# Reshaping a minibinder against a streptococcal YhcH/YjgK/YiaL protein

This site on the YhcH/YjgK/YiaL family protein of *Streptococcus parauberis* mixes carboxylates, histidines and lysines with a few nonpolar side chains. A binder has to cover the nonpolar patches while leaving the polar groups a partner or access to water. All structures and binding outcomes here are computed, and none has been measured.

Target sequence: MIFDQLSNLAQYKGIHPELDNAIDYLILDDYKTLQVGSHHIKGDEIILHVSETDLNDVDQSVYEYHETYADIHLLLVGQESLSYGYGKTDEIASFKNDDDFGLVTCQQSCSMGLGIDSFAIFFPKESHQPGQQLGNDKHIKKVVVKVLMN

Starting binder, 69 residues: NVFNYLHNGEIQWLAERRLERRKERKPEKVELGDNTKVFEKDGYVFVFVYEDKELDTYVYTKEEFEKLQ

Predicted starting complex, target first:
């Protein structure tokens, strides 16, 4: 997983061709004007989801993971706490290949504060829990970029 | 409640994955309750169902959903 200042995003080119394409798109800043919804930036290889919501308190024991897509998490408004988890233990929702999605518990974790000036990347198989309230303000507008990495 | 972990970005992703497969089968009626979550997008209704460690999604047009209720 990668967590860094958004100004450093270009330093992470060279890992995977579609990640490079996603990074090149993001550094142009055009994504900041996209409406809430789903945007196919490059077919099914790069899909960007814009959402705006008030965060709820969540049980911090449950993590999601993917097997074929990486996630890039960015904020347009607000802040959230998100966690990287490892040592998968129990299934909470069985992994479905058609969804590229499953839920698990993890033995260990670390948490990060995501803001408008930072980003996080979770690669395939990396368990993560976004969307935890950070501070008193629940309101966020966020972007999740799905990057096909098979 | 598992739905508290589904952030809006992930709900949109799951909805798109399930919509791509909708063309292959007819819609089924689903009982709404504490184990379901309804999400509307682009004229479609998605019903997420969680039971026995399975998270399923059913896709309807708005018209289909209203007729099945």
């Amino acid at each position: 997983m990668i967590f860094d200042q958004l100004s450093n995003l270009a330093q992470y080119k060279g890992i995977h061709p579609e990640l490079d394409n996603a990074i090149d798109y993001l550094i142009l800043d055009d994504y900041k004007t996209l409406q809430v919804g789903s945007h196919h930036i490059k077919g099914d290889e790069i899909i960007l989801h814009v959402s705006e919501t008030d965060l709820n308190d969540v049980d911090q024991s449950v993590y999601e993971y993917h097997e074929t897509y990486a996630d890039i998490h960015l904020l347009l408004v607000g802040q959230e706490s998100l966690s990287y988890g490892y040592g998968k233990t129990d299934e909470i929702a069985s992994f479905k290949n058609d969804d590229d999605f499953g839920l698990v518990t993890c033995q260990q974790s670390c948490s990060m504060g995501l803001g408008i000036d930072s980003f996080a990347i979770f690669f395939p198989k990396e368990s993560h829990q976004p969307g935890q309230q950070l501070g008193n303000d629940k309101h966020i507008k966020k972007v999740v970029v799905k990057v096909l990495m098979n | 409640n598992v739905f508290n972990y589904l952030h809006n970005g992930e709900i949109q992703w799951l909805a798109e994955r399930r919509l791509e497969r909708r063309k292959e089968r007819k819609p089924e009626k689903v009982e709404l309750g504490d184990n379901t979550k309804v999400f509307e997008k682009d004229g479609y209704v998605f019903v997420f169902v969680y039971e026995d460690k399975e998270l399923d999604t059913y896709v309807y047009t708005k018209e289909e959903f209203e007729k099945l209720q």

The binder meets the site through an early loop, its first helix and a strand hairpin. Each mutant is made from, and compared with, the working design, meaning the best so far. Swapped residues belong to the binder, and the partners they touch belong to the target.

## W13->V, L14->F and R21->Y

In the first helix, W13 lies against H49, Y69 and K146 and hydrogen-bonds to the D99 backbone. L14 touches D99 and F101, and R21 pairs with D98. Swapping all three is predicted to destabilize the complex severely. No reliable pose emerges. Losing the large ring may matter, but the swaps cannot be separated.

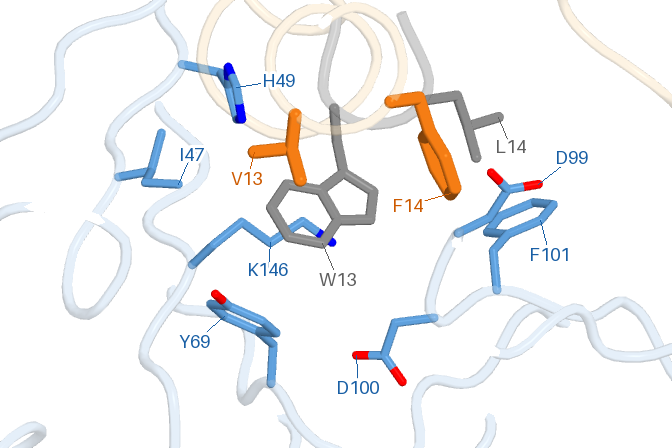
W13->V and L14->F near target H49, F101 and K146, with old side chains gray, new ones orange and target residues blue. In every panel, a dashed line is a polar contact in that particular model; the description keeps to bonds found in a majority of the models.

## E16->S

E16, on the same helix, rests against H40 and hydrogen-bonds to it. With serine, predicted binding is greatly reduced. The binder's placement becomes uncertain, perhaps because serine is too short to reach a polar partner.

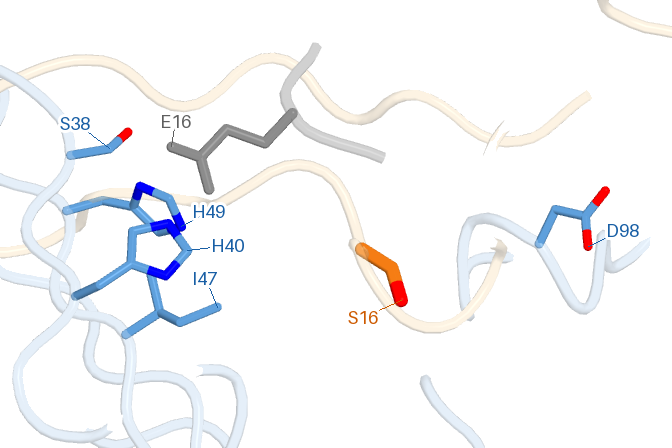
E16->S near target S38, H40 and H49.

## N8->Q, Q12->E and W13->Y

Helix residue N8 grazes S51, E52 and T53, Q12 touches G37 and bonds to the V50 backbone, and W13 meets H49, Y69 and K146. The combination is computed to be favorable and becomes the working design.

In a shifted pose, Y13 contacts H66, F101 and K146 and keeps the D99 backbone bond. Q8 has no steady partner, and E12 only brushes S51. Binder N4 gains a backbone bond to D59 and binder Y5 reaches I92, while binder E10 loses its K146 salt bridge but escapes D71. The reseating may explain the gain, with no single swap taking credit.

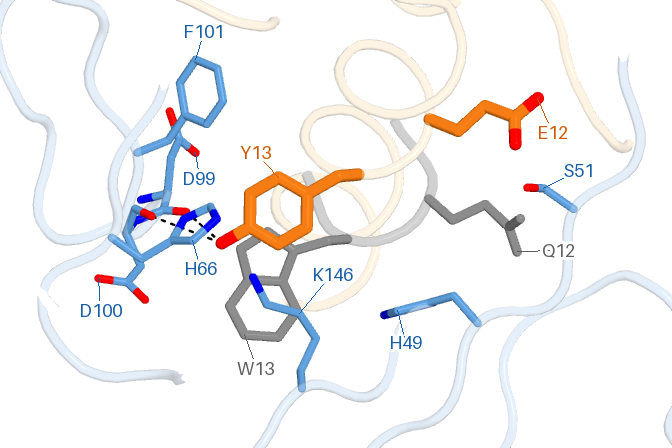
W13->Y and Q12->E near target S51, H66, F101 and K146.

## R17->L and K53->I

Helix residue R17 bonds to the D98 backbone and touches D99. K53, in the hairpin loop, bonds to the E91 backbone and to S94. Predicted binding is reduced. The D99 contact and S94 bonds survive, but the bonds to D98 and E91 vanish, the likely cost of nonpolar side chains.

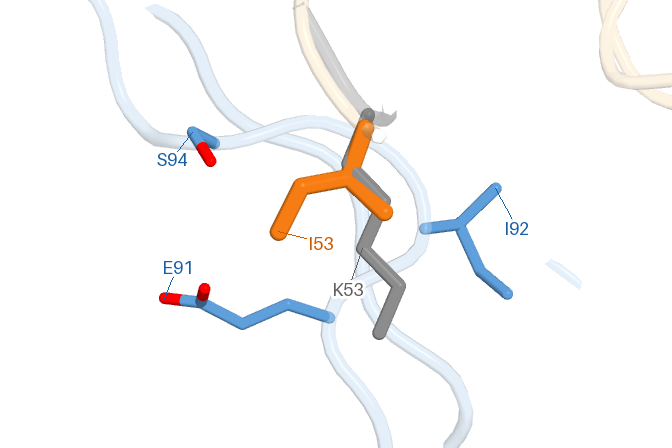
K53->I near target E91, I92 and S94.

## Q8->N and E12->L

On the helix, Q8 lacks a steady partner and E12 brushes S51. This pair of swaps is computed to be strongly unfavorable. The pose shifts and neither new residue holds a contact, leaving the size of the loss unexplained.

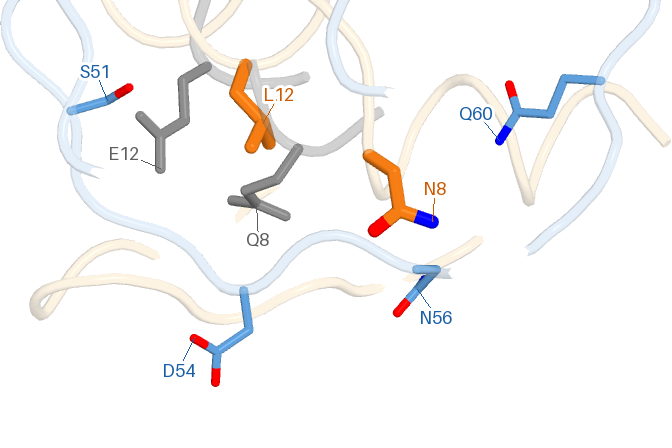
Q8->N and E12->L near target S51, D54 and Q60.

## Y5->K, E10->R and Y13->D

Loop residue Y5 touches D59, V62 and I92. On the helix, E10 meets F101 and the like-charged E64, while Y13 contacts H66, F101 and K146. The swaps are predicted to destabilize the complex. K5 bonds to S61, R10 pairs with E64 but approaches positive K146, and D13 bonds to H49. These polar contacts probably fail to repay the lost aromatic packing.

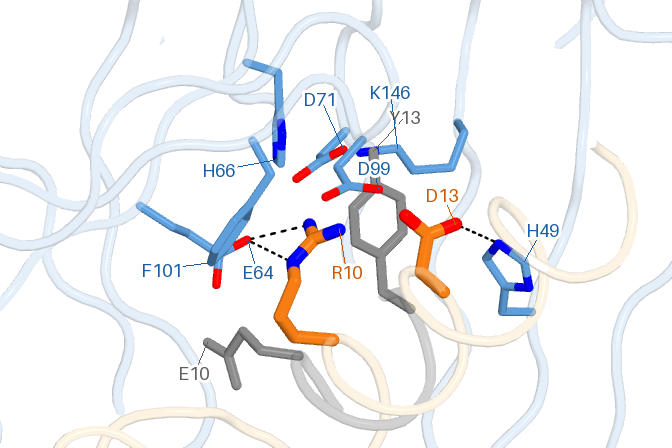
E10->R and Y13->D near target H49, E64 and K146.

## R21->P

Helix residue R21 bonds to the D98 backbone and forms a salt bridge with D99. Predicted binding is essentially unchanged, and the working design stays. Proline makes no lasting contact, suggesting that these interactions add little.

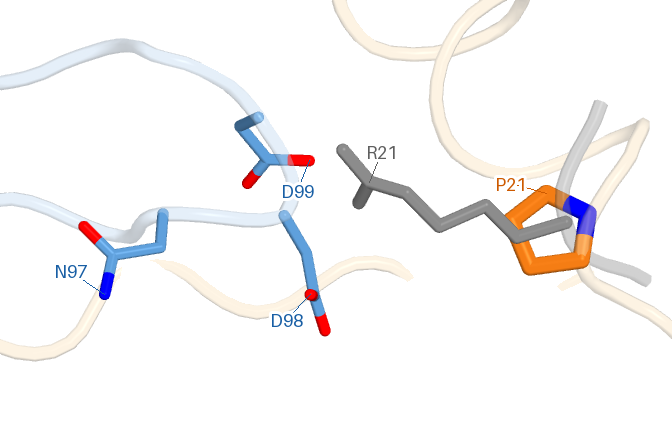
R21->P near target N97, D98 and D99.

## L6->W

Loop residue L6 nestles against F101 and L103. Tryptophan is computed to be unfavorable. It only skims V58 and L103, and binder E10 also loses F101. The ring is probably too bulky for the space leucine fills.

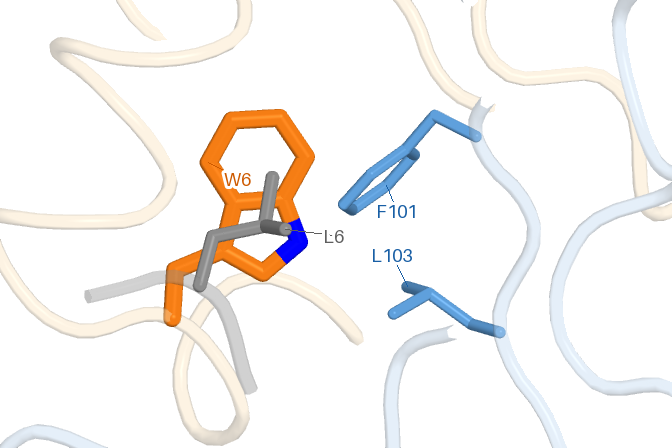
L6->W near target F101 and L103.

## R18->Q, Y50->R and D56->N

Helix residue R18 pairs with D99. In the hairpin, Y50 touches A93 and bonds to the I92 backbone, and D56 pairs with K96. Predicted binding is reduced in this mutant. R50 keeps the backbone bond, but Q18 hardly reaches D99, N56 only hydrogen-bonds to K96, and binder E54 loses its own K96 bridge. Weaker charge pairing is a plausible cause.

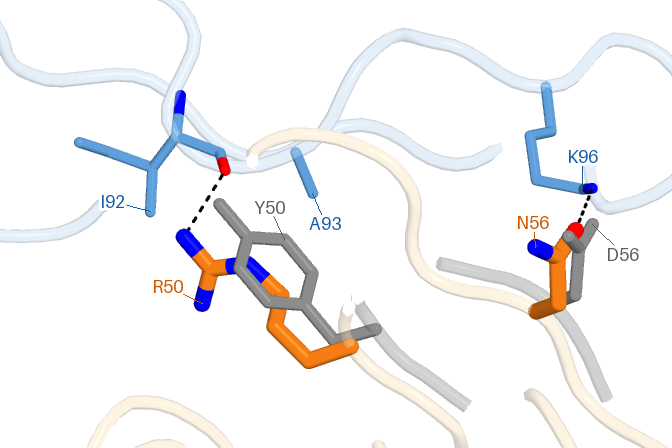
Y50->R and D56->N near target I92, A93 and K96.

## N4->A

Loop residue N4 shares a backbone hydrogen bond with D59. Alanine leaves predicted binding about the same and is not kept. It merely grazes V58 and D59, so that bond appears dispensable.

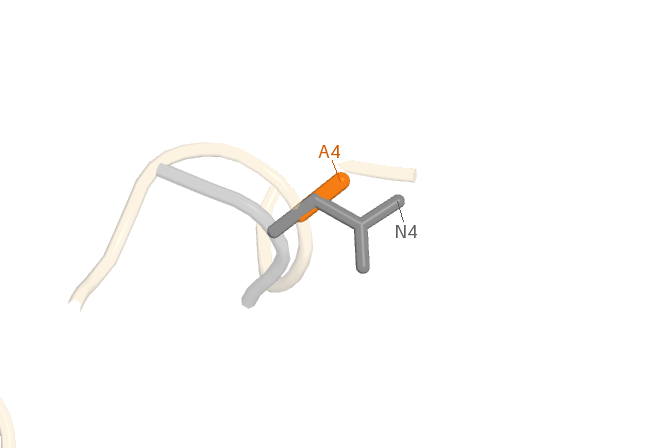
N4->A on the binder, with no target residue drawn.

## E10->H and Y50->F

Helix residue E10 touches E64 and F101, and the hairpin's Y50 bonds to the I92 backbone. Together the swaps are predicted to destabilize the complex. H10 replaces charge repulsion with a hydrogen bond to E64, while F50 keeps A93 but loses the I92 bond. The missing hydroxyl may be responsible, though neither swap is isolated.

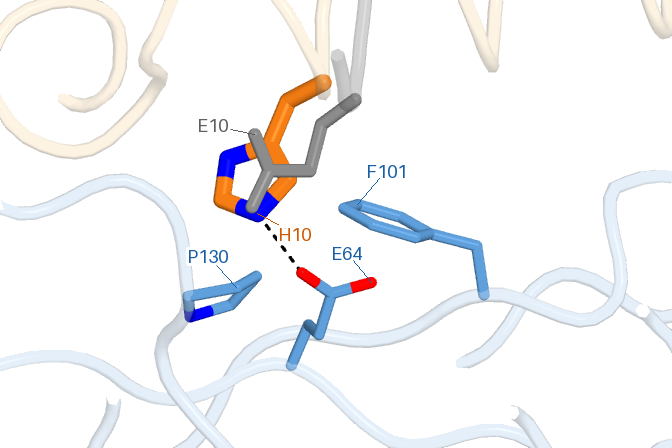
E10->H near target E64, F101 and P130.

## Y13->F and R21->P

On the helix, Y13 contacts H66, F101 and K146 and bonds to the D99 backbone, while R21 engages D98 and D99. The mutant is computed to be unfavorable. F13 touches H49 and K146 without the bond, and P21 has no partner. Since R21->P alone is neutral, losing the tyrosine hydroxyl is the likelier cause.

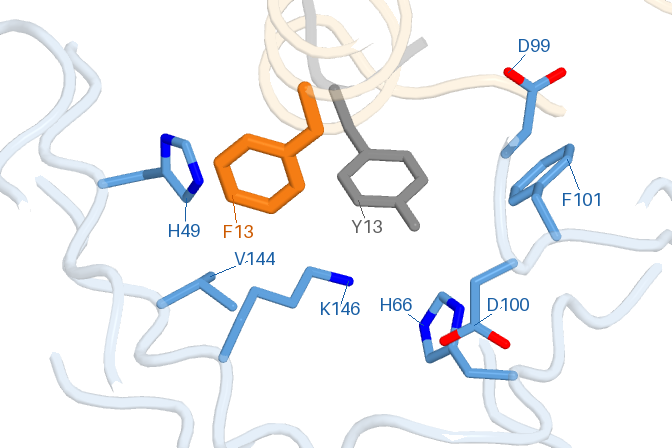
Y13->F near target H49, D99 and K146.

## L6->Y

L6 sits in the loop against F101 and L103. Tyrosine sharply reduces predicted binding. There is no dependable pose to inspect, but taken with the tryptophan result, this suggests that large rings fit poorly here.

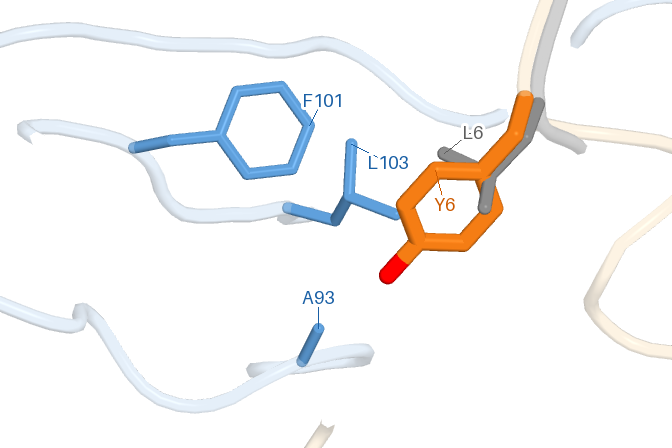
L6->Y near target A93, F101 and L103.

## T57->I

T57, on the third strand, has no steady target contact. Isoleucine is predicted to stabilize the complex and joins the working design. It just brushes D99, while binder N4 and Y5 trade D59 for Q60. Isoleucine generally suits strands, but the contacts do not explain the gain.

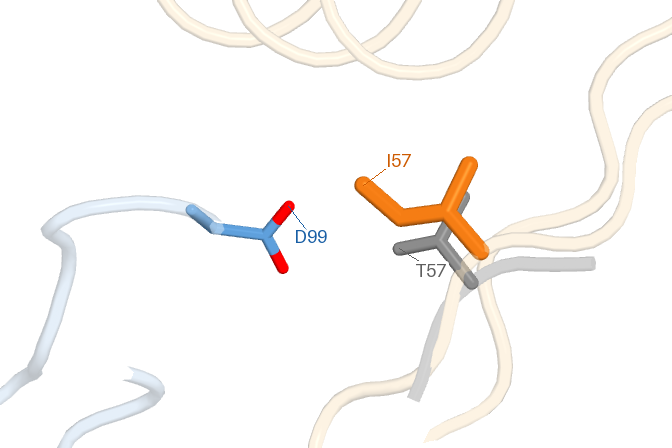
T57->I near target D99.

## H7->L

Loop residue H7 leans on P130. With leucine, predicted binding is effectively unchanged, so histidine stays. L7 touches both P130 and G131, apparently to little benefit.

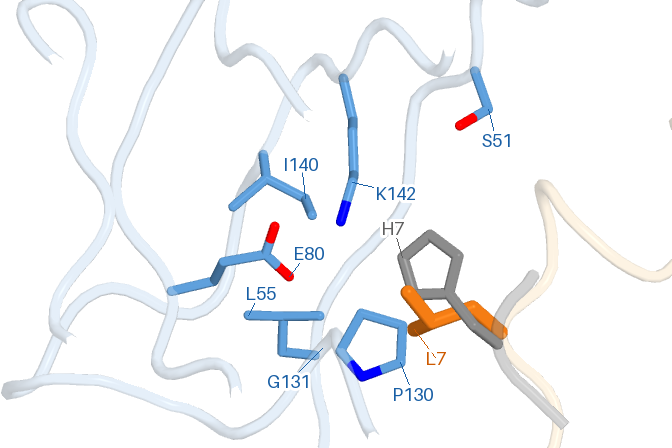
H7->L near target P130, G131 and I140.

## H7->A and K37->G

H7 touches P130, whereas K37, on the first strand, has no steady partner. Predicted binding is improved, and both swaps enter the working design. A7 keeps P130, and binder G37 stays out of contact. Binder N4 and Y5 return to D59, and Y5 regains I92. A smaller residue may let the loop settle, although K37->G could also contribute.

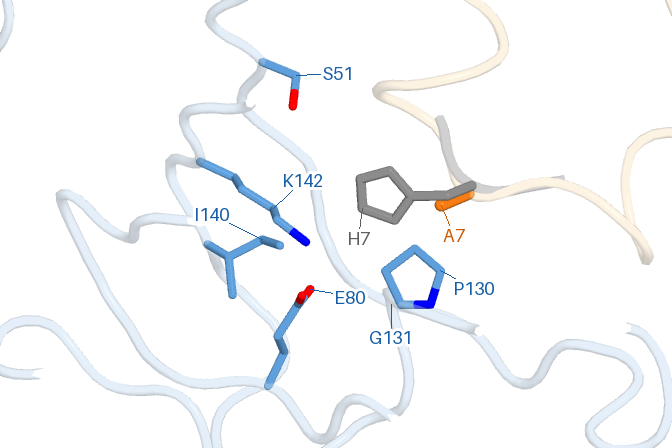
H7->A near target P130, G131 and I140.

## E10->F

Helix residue E10 now touches F101 and forms a salt bridge with K146, close to acidic E64 and D71. Phenylalanine is computed to be highly unfavorable. F10 meets E64, L103 and P130 in a shifted pose, and the binder's loop lets go of D59 and I92. Glutamate probably helps position the helix despite the nearby acids.

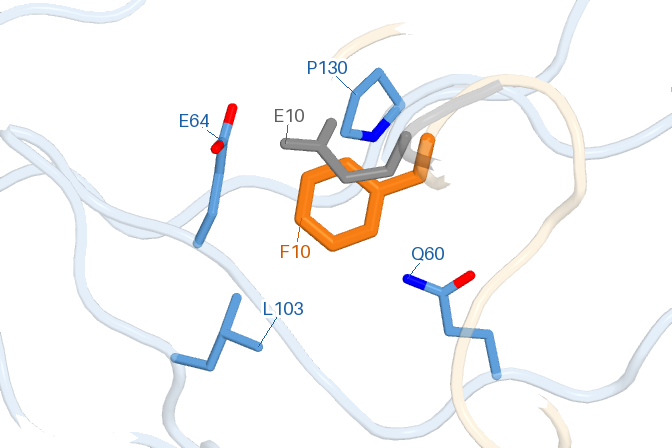
E10->F near target E64, L103 and P130.

## The final design

The best design carries N8->Q, Q12->E, W13->Y, T57->I, H7->A and K37->G. Its predicted binding is greatly improved over the start, and its interface is modelled with confidence.

Final sequence: NVFNYLAQGEIEYLAERRLERRKERKPEKVELGDNTGVFEKDGYVFVFVYEDKELDIYVYTKEEFEKLQ

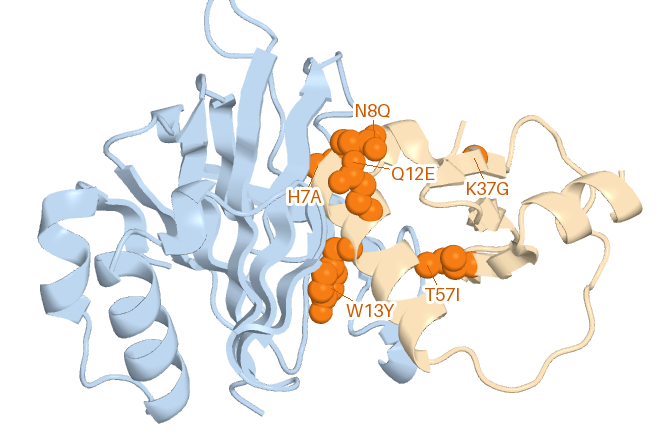
The final complex, with the target pale blue, the binder pale orange and side chains that differ from the start as orange spheres.

## What this target wants

The predictions favor aliphatic side chains around target F101, supplied by binder L6, L14 and L55. In the loop, binder Y5 covers target V62 and I92, and alanine suffices at position 7. Position 13 does best with tyrosine against target H49 and K146. Its hydroxyl seems useful, although the bond to target D99 is absent from the final model.

Around this core, the predictions favor polar partners: glutamate at binder position 10 for target K146, and at 16 for the region of target S38 and H40. Evidence from combined swaps also supports keeping binder E12, R17 and K53, along with R18 for target D99, Y50 for the target I92 backbone, and D56 for target K96.

Binder positions 4 and 21 tolerate the swaps tried singly. The changes to avoid, by these predictions, are large rings at 6, phenylalanine at 10, a short side chain at 16, and stripping several polar contacts at once.